# Mutating a nanobody against a RelE/ParE family toxin

The target is a type II toxin-antitoxin system RelE/ParE family toxin from Stomatobaculum longum.

Target sequence: MNQLHFSPSAQQDLLKIKQYIEEELRNPTAAESTVQRILQSLHILKQYAQAGTPLATLTAVKTDYRFITGGNYMSFYRIRQTDIYIDRILYSHRDYLRTLLQPAPSADNSDDEAETFH

Starting nanobody, numbered sequentially: QVQLVESGGGLVQPRGSLRLSCAASGFTVSFFDMSWYRQAPGKEREMVSTIEPIENTTNYSDSVKGRFTISRDNAKNTVYLHMNSLKPEDTAVYYCNAKGPRGSPWGQGTQVTVSS

A model of the two together, with the target as the first chain:
């Protein structure tokens, strides 16, 4: 059975998704159900690591990322043997390729585009 | 920066009750599988109870089923283990654990001692 590992960024992505729906859309029930759909979409990876779609089908950039969709959100992950690293959870209509594949060695400590969910 | 701190243990008479607390920092308890484990001297650590994220589905080992209840307070980011009808066999150090946030560390645990 595979193990799921959420990066700090993926944990923050999930929290920000929940907070946005609760506070900006004023809908705590939808916030909880949205998080539930995201987490449930990831459960299949415990048995079938390759259930998600290879990101390489959507971009010419070389990558070993896969994604799986839960509602309007895509969870981006990589497989390392029986370990599954969930790196980002992003809104599907966003420029997630730039957020996910940013080369990043000269990164500044804040980037509004990286925190934007819409 | 993920941290789990167990508390609420102590010495209790048989058939007594205790509530254990697991305060989490660095992650949100409602997003992950949360579990209680226990380890008696000279024995292997064993699962006691689990609570799944969001759906609140709970599971219990056969040895505690019907006597222990796991619960979660999301506002306090805390998981509880309510222990009733305690037996000397329940004497152990109790630990909480989370599955998912970077392999979640183990804390020092909290000692529960049921006098015989």
């Amino acid at each position: 059975m595979n193990q799921l590992h959420f990066s700090p960024s993926a944990q923050q992505d999930l929290l920000k998704i929940k907070q946005y729906i609760e506070e900006e859309l004023r809908n705590p029930t939808a916030a909880e159900s949205t998080v539930q759909r995201i987490l449930q979409s990831l459960h299949i990876l415990k048995q079938y690591a390759q259930a998600g779609t290879p990101l390489a089908t959507l971009t010419a950039v070389k990558t070993d990322y896969r994604f799986i969709t839960g509602g309007n959100y895509m969870s981006f992950y990589r497989i390392r043997q029986t370990d599954i690293y969930i790196d980002r959870i992003l809104y599907s209509h966003r420029d997630y390729l730039r957020t996910l594949l940013q080369p990043a060695p000269s990164a500044d400590n804040s980037d509004d585009e990286a925190e934007t969910f819409h | 920066q993920v941290q789990l701190v167990e508390s609420g243990g102590g010495l209790v008479q048989p058939r007594g009750s205790l509530r254990l607390s697991c305060a989490a920092s660095g992650f949100t308890v409602s997003f992950f599988d949360m579990s209680w484990y226990r380890q008696a001297p000279g024995k292997e650590r064993e699962m006691v109870s689990t609570i799944e994220p969001i759906e609140n589905t709970t599971n219990y080992s056969d040895s505690v089923k019907g006597r222990f209840t796991i619960s979660r307070d999301n506002a306090k980011n805390t998981v509880y283990l309510h222990m009733n009808s305690l037996k000397p066999e329940d004497t152990a150090v109790y630990y909480c654990n989370a599955k998912g946030p970077r392999g979640s560390p183990w804390g020092q645990g909290t000692q529960v001692t049921v006098s015989s």

Every structure and binding outcome here is computed, not measured.

## Glycine 26 to isoleucine

The binder's Gly26, in CDR1, grazes the target's Gln11. Where does an isoleucine variant stand in predicted binding against the starting design, our first template? Behind it. No reliable pose emerges, perhaps because the loop needs glycine's flexibility.

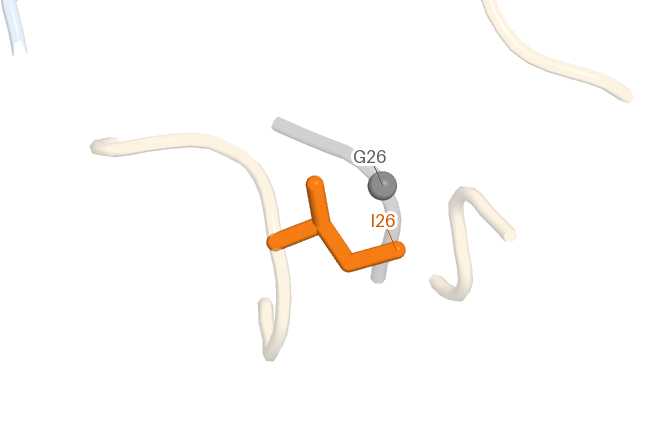
Glycine 26 to isoleucine, with the old side chain gray and the new orange; target residues are blue in close-ups, but none is near enough here. Dashes in these pictures mark polar contacts in a single prediction; the discussion ignores those that don't recur across predictions.

## Proline 53 to aspartate

Pro53, in CDR2, brushes the target's Leu39. Is an aspartate variant predicted to bind worse than the template? Yes, and its placement is uncertain. Losing proline's rigidity or putting charge beside a leucine could be responsible.

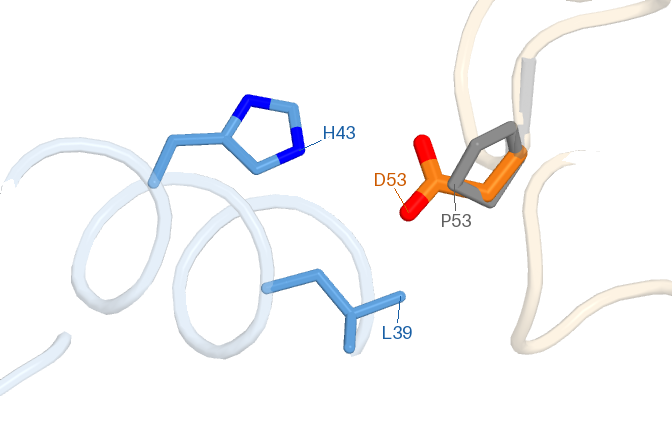
Proline 53 to aspartate, laid onto the earlier pose, with target Leu39 and His43.

## Arginine 102 to glutamate

Arg102, in CDR3, rests against the target's Pro8. How does glutamate change predicted binding? It boosts it, and this variant becomes the template. Glu102 lies against target Ser7 and forms a backbone-to-backbone hydrogen bond with Phe6. The new side chain may let the loop settle along the target's strand.

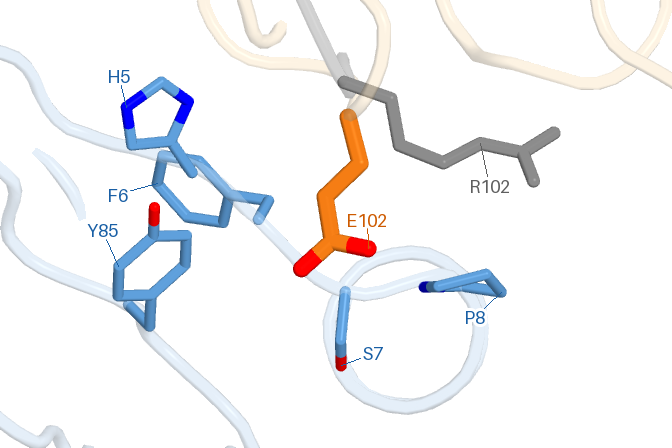
Arginine 102 to glutamate, with target His5, Phe6, Ser7, Pro8 and Tyr85.

## Threonine 28 to isoleucine

Thr28, in CDR1, only skims the target's Leu15. What does isoleucine do to modelled binding? It weakens it, leaving no trustworthy pose. Isoleucine keeps threonine's branching but lacks its hydroxyl, so a small polar residue may matter here.

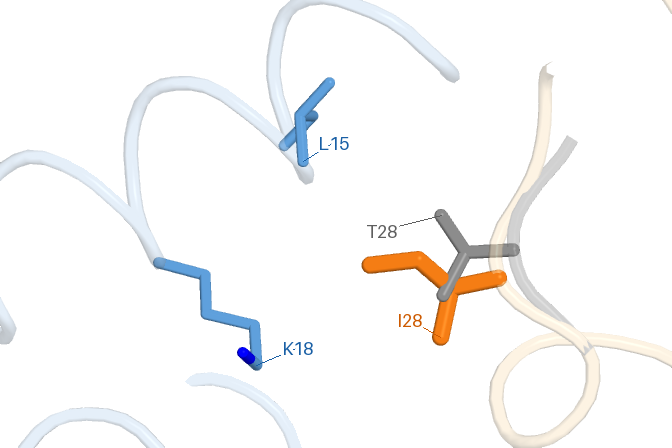
Threonine 28 to isoleucine, with target Leu15 and Lys18.

## Threonine 28 to phenylalanine

Would phenylalanine be worth keeping at this same spot beside target Leu15? No, predicted binding declines sharply. The pose is again uncertain. Both hydrophobic replacements lose, and the larger loses more, suggesting limited room as well.

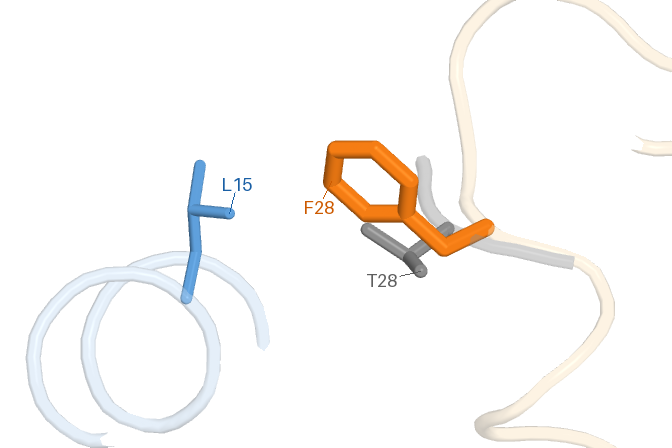
Threonine 28 to phenylalanine, with target Leu15.

## Isoleucine 54 to tryptophan

Ile54, in CDR2, sits against Leu39, Gln40 and His43 on a target helix. Where does a tryptophan variant stand in predicted binding? Behind the template. Trp54 keeps those neighbors, reaches target Lys46 and hydrogen-bonds to His43. These added contacts do not explain the loss, though the bulky ring may fit awkwardly.

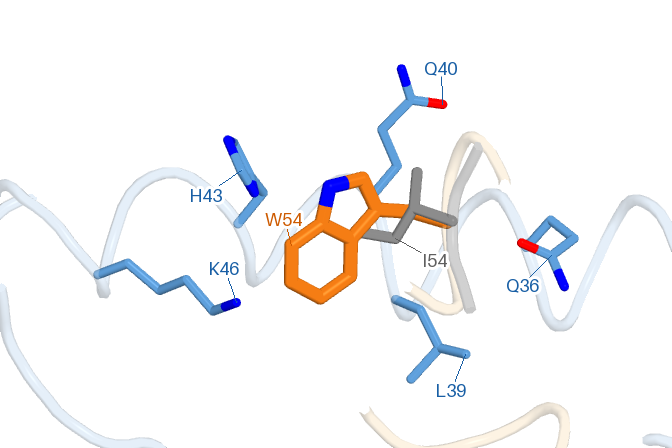
Isoleucine 54 to tryptophan, with target Gln36, Leu39, Gln40, His43 and Lys46.

## Proline 101 to tyrosine

Pro101, in CDR3, makes glancing contact with the target's Phe6 and Gln11. Is a tyrosine variant predicted to bind worse? No, it is far better, and becomes the template, retaining Glu102.

Tyr101 presses against target Pro8 and Gln11, and aromatic rings often pair well with proline. Elsewhere, binder Phe27 meets Gln11, Glu52 forms a salt bridge with Lys46, and Lys99 reaches Gln3. The ring seems to help seat the whole nanobody.

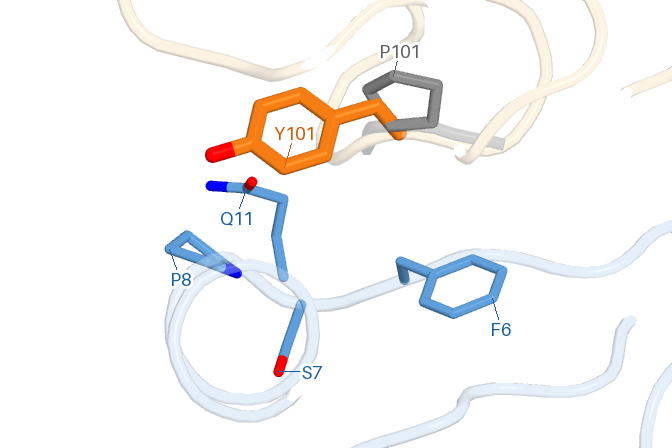
Proline 101 to tyrosine, with target Phe6, Ser7, Pro8 and Gln11.

## Phenylalanine 31 to aspartate

Phe31, in CDR1, nestles among the target's Leu14, Leu15, Lys18 and Val35. How does aspartate change predicted binding? It erodes it severely, and no dependable pose remains. Even with a lysine nearby, this largely hydrophobic patch probably cannot accommodate a charge.

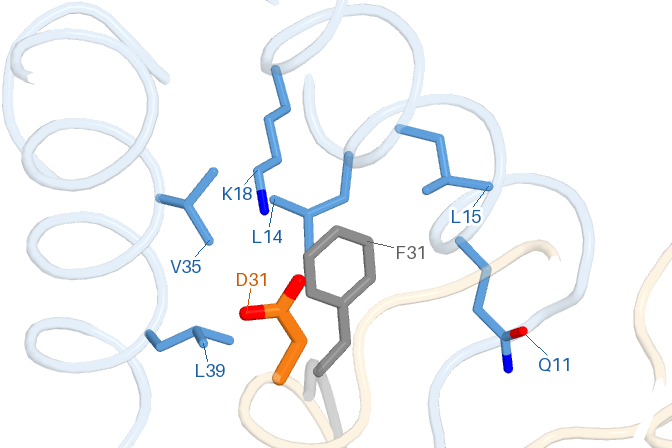
Phenylalanine 31 to aspartate, with target Leu14, Leu15, Lys18 and Val35.

## Phenylalanine 31 to tyrosine

Tyrosine adds just a hydroxyl to the ring in that patch. What does it do to modelled binding? It weakens it greatly. Tyr31 hydrogen-bonds to target Lys18 and contacts Val35 and Leu39, but leaves Leu14 and Leu15. Binder Tyr101 gains a hydrogen bond to Gln11 but loses Pro8, while Phe27 loses Gln11. Satisfying the hydroxyl apparently pulls the ring out of place.

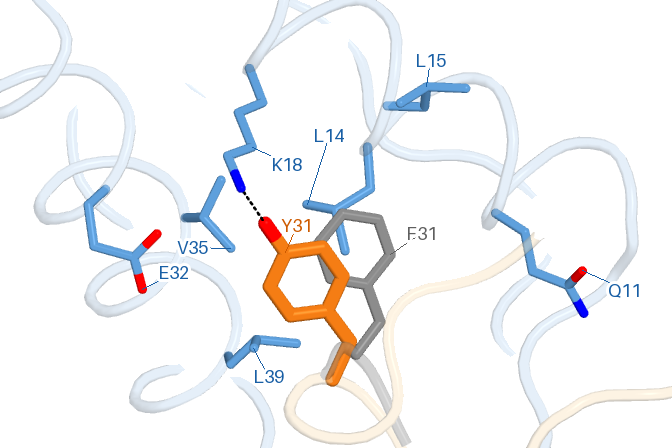
Phenylalanine 31 to tyrosine, with target Leu14, Leu15, Lys18, Val35 and Leu39.

## Isoleucine 54 to threonine

In the current template, Ile54 touches the target's Leu39 and Gln40. Would threonine be worth keeping? Not especially: predicted binding barely changes, so isoleucine stays. Thr54 holds Leu39 and releases Gln40, suggesting that a compact, branched side chain suffices.

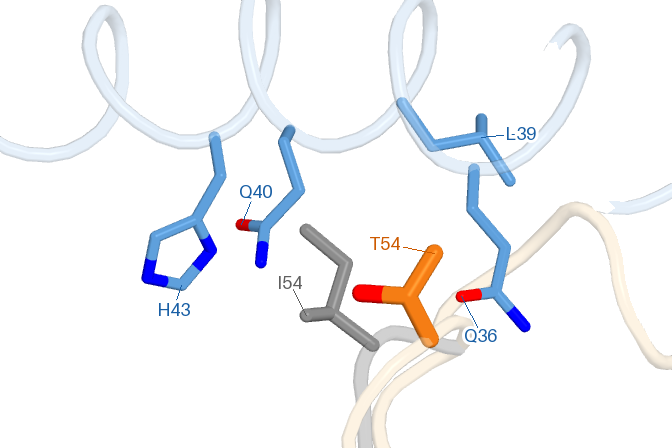
Isoleucine 54 to threonine, with target Gln36, Leu39, Gln40 and His43.

## Phenylalanine 31 to histidine

Histidine puts a smaller, polar ring where Phe31 meets target Leu14, Leu15, Lys18 and Val35. Where does this variant stand in predicted binding? Behind the template.

His31 hydrogen-bonds to target Glu32 and touches Val35 and Leu39, abandoning Leu14 and Leu15. Binder Tyr101 and the Glu102 backbone gain hydrogen bonds to Gln11, but Phe27 and Phe32 lose their packing there, and Tyr101 loses Pro8. Again, polar bonds seem a poor trade for nonpolar fit.

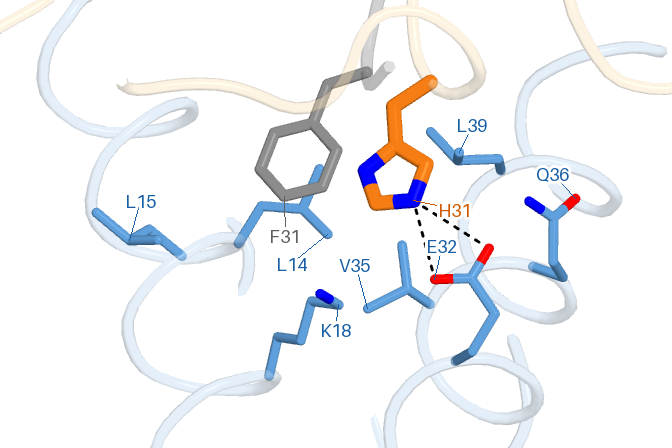
Phenylalanine 31 to histidine, with target Leu14, Leu15, Glu32, Val35 and Leu39.

## Phenylalanine 27 to aspartate

Phe27, in CDR1, leans on the target's Gln11. Is an aspartate variant predicted to bind worse? Yes. Asp27 merely grazes target Leu15, while binder Tyr101 loses Pro8 and Glu102 loses its backbone bond to Phe6. The ring in CDR1 may therefore help position CDR3.

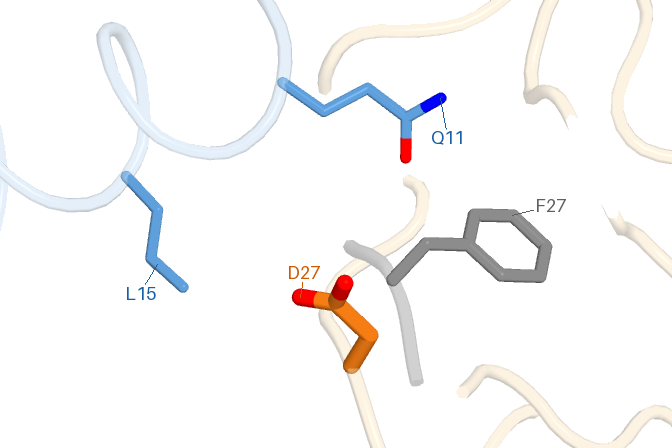
Phenylalanine 27 to aspartate, with target Gln11 and Leu15.

## Glutamate 102 to aspartate

Glu102 now touches the target's Pro8 while bonding to the Phe6 backbone. How does shortening it to aspartate change predicted binding? It erodes it badly. The backbone bond survives, but both Asp102 and Tyr101 lose contact with Pro8. Negative charge alone is evidently insufficient, and glutamate's reach probably matters.

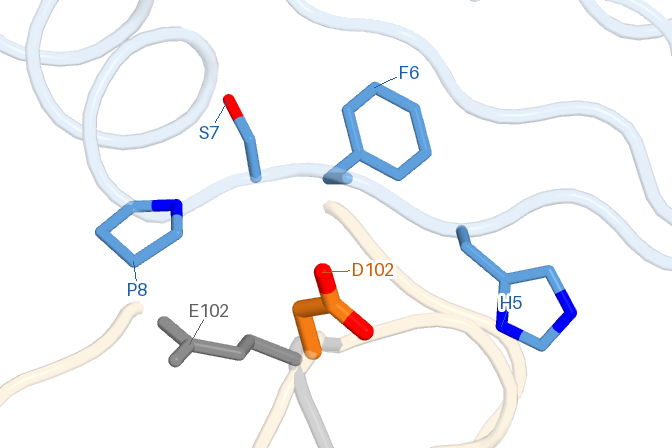
Glutamate 102 to aspartate, with target His5, Phe6, Ser7 and Pro8.

## Lysine 99 to leucine

Lys99, in CDR3, lies against Gln3 on the target's strand. What does leucine do to modelled binding? It strengthens it, so Leu99 joins Tyr101 and Glu102 in the template. The partner is still Gln3, so contacts alone do not explain the gain. An uncharged side chain may be easier to shield from water.

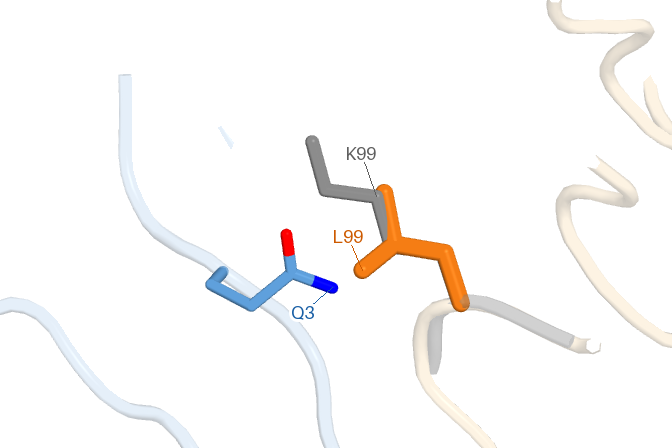
Lysine 99 to leucine, with target Gln3.

## Phenylalanine 27 to glutamine

Phe27 still rests on the target's Gln11. Would glutamine be worth keeping here? No, predicted binding falls steeply, with no convincing pose. Since a neutral polar residue loses as well as aspartate, the missing ring is the likely common cause.

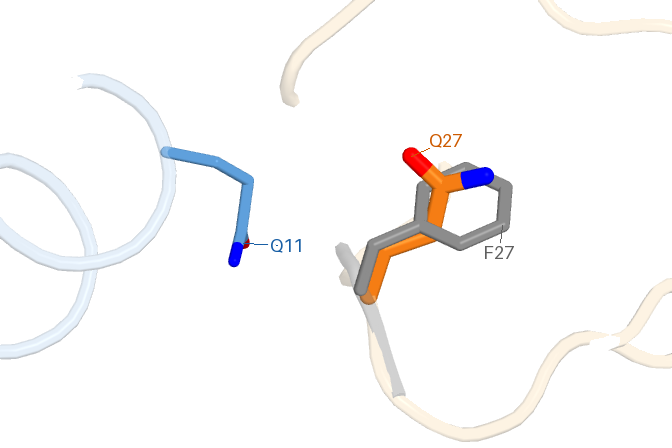
Phenylalanine 27 to glutamine, laid onto the earlier pose, with target Gln11.

## Tyrosine 101 to proline

Tyr101 now spans the target's Phe6, Ser7, Pro8 and Gln11. Where does restoring proline leave predicted binding? Far behind the template, without a credible pose. This mirrors the earlier step at this position and suggests that Leu99 and Glu102 cannot compensate for losing the tyrosine.

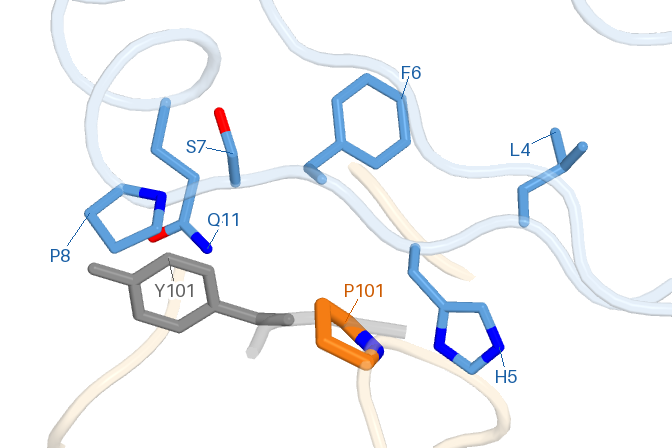
Tyrosine 101 to proline, with target Phe6, Ser7, Pro8 and Gln11.

## Phenylalanine 31 to leucine

Phe31 currently contacts the target's Gln11, Leu14, Leu15 and Val35. Is a leucine variant predicted to bind worse? Yes, far worse, and its placement is unresolved. Leucine is also hydrophobic, so the patch seems to need phenylalanine's size and flat shape too.

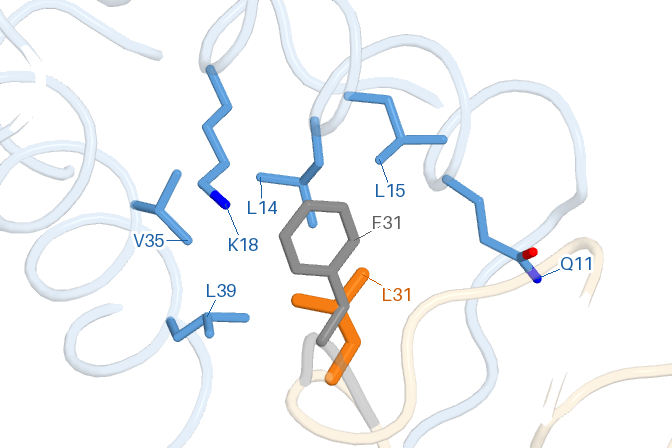
Phenylalanine 31 to leucine, with target Gln11, Leu14, Leu15 and Val35.

## What this target wants

The best design carries three mutations: arginine 102 to glutamate, proline 101 to tyrosine and lysine 99 to leucine. It is predicted to bind far better than the start, with a confidently modelled interface.

Final sequence: QVQLVESGGGLVQPRGSLRLSCAASGFTVSFFDMSWYRQAPGKEREMVSTIEPIENTTNYSDSVKGRFTISRDNAKNTVYLHMNSLKPEDTAVYYCNALGYEGSPWGQGTQVTVSS

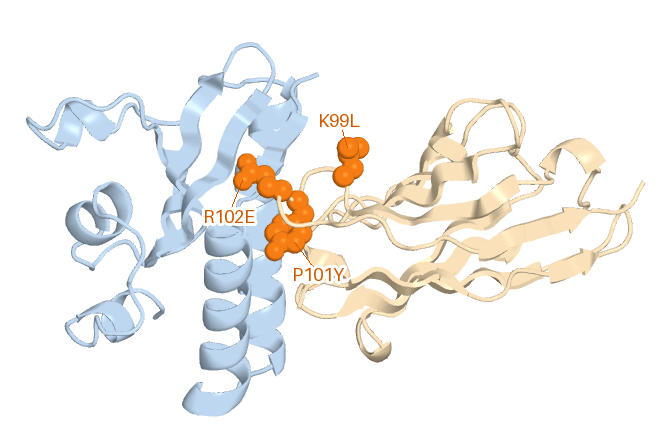
The final complex, with the target pale blue, the binder pale orange and the mutated side chains as orange spheres.

The predictions favor a CDR3 fitted along the target's N-terminal strand and the start of the following helix. That means leucine at binder position 99 against Gln3, tyrosine at 101 across Phe6 to Pro8 and Gln11, and glutamate at 102 beside His5 to Ser7. The backbones of Gly100 and Glu102 hydrogen-bond to target Phe6.

In CDR1, they favor phenylalanine at 31 in the target's Leu14, Leu15 and Val35 patch, with phenylalanine at 27 and a hydrogen-bonding threonine at 28 against Gln11. Position 54 in CDR2 suits a compact residue against target Leu39. Binder Phe32 contacts Phe6 and Gln11, and Asp33 and Glu52 form salt bridges with Lys46, though none of these positions was varied.

The predictions argue against replacing the rings at 27, 31 and 101, adding bulk at 26, 28 or 54, and placing aspartate at 53 or 102. A new hydrogen bond is not enough to justify a mutation, especially when it displaces hydrophobic packing.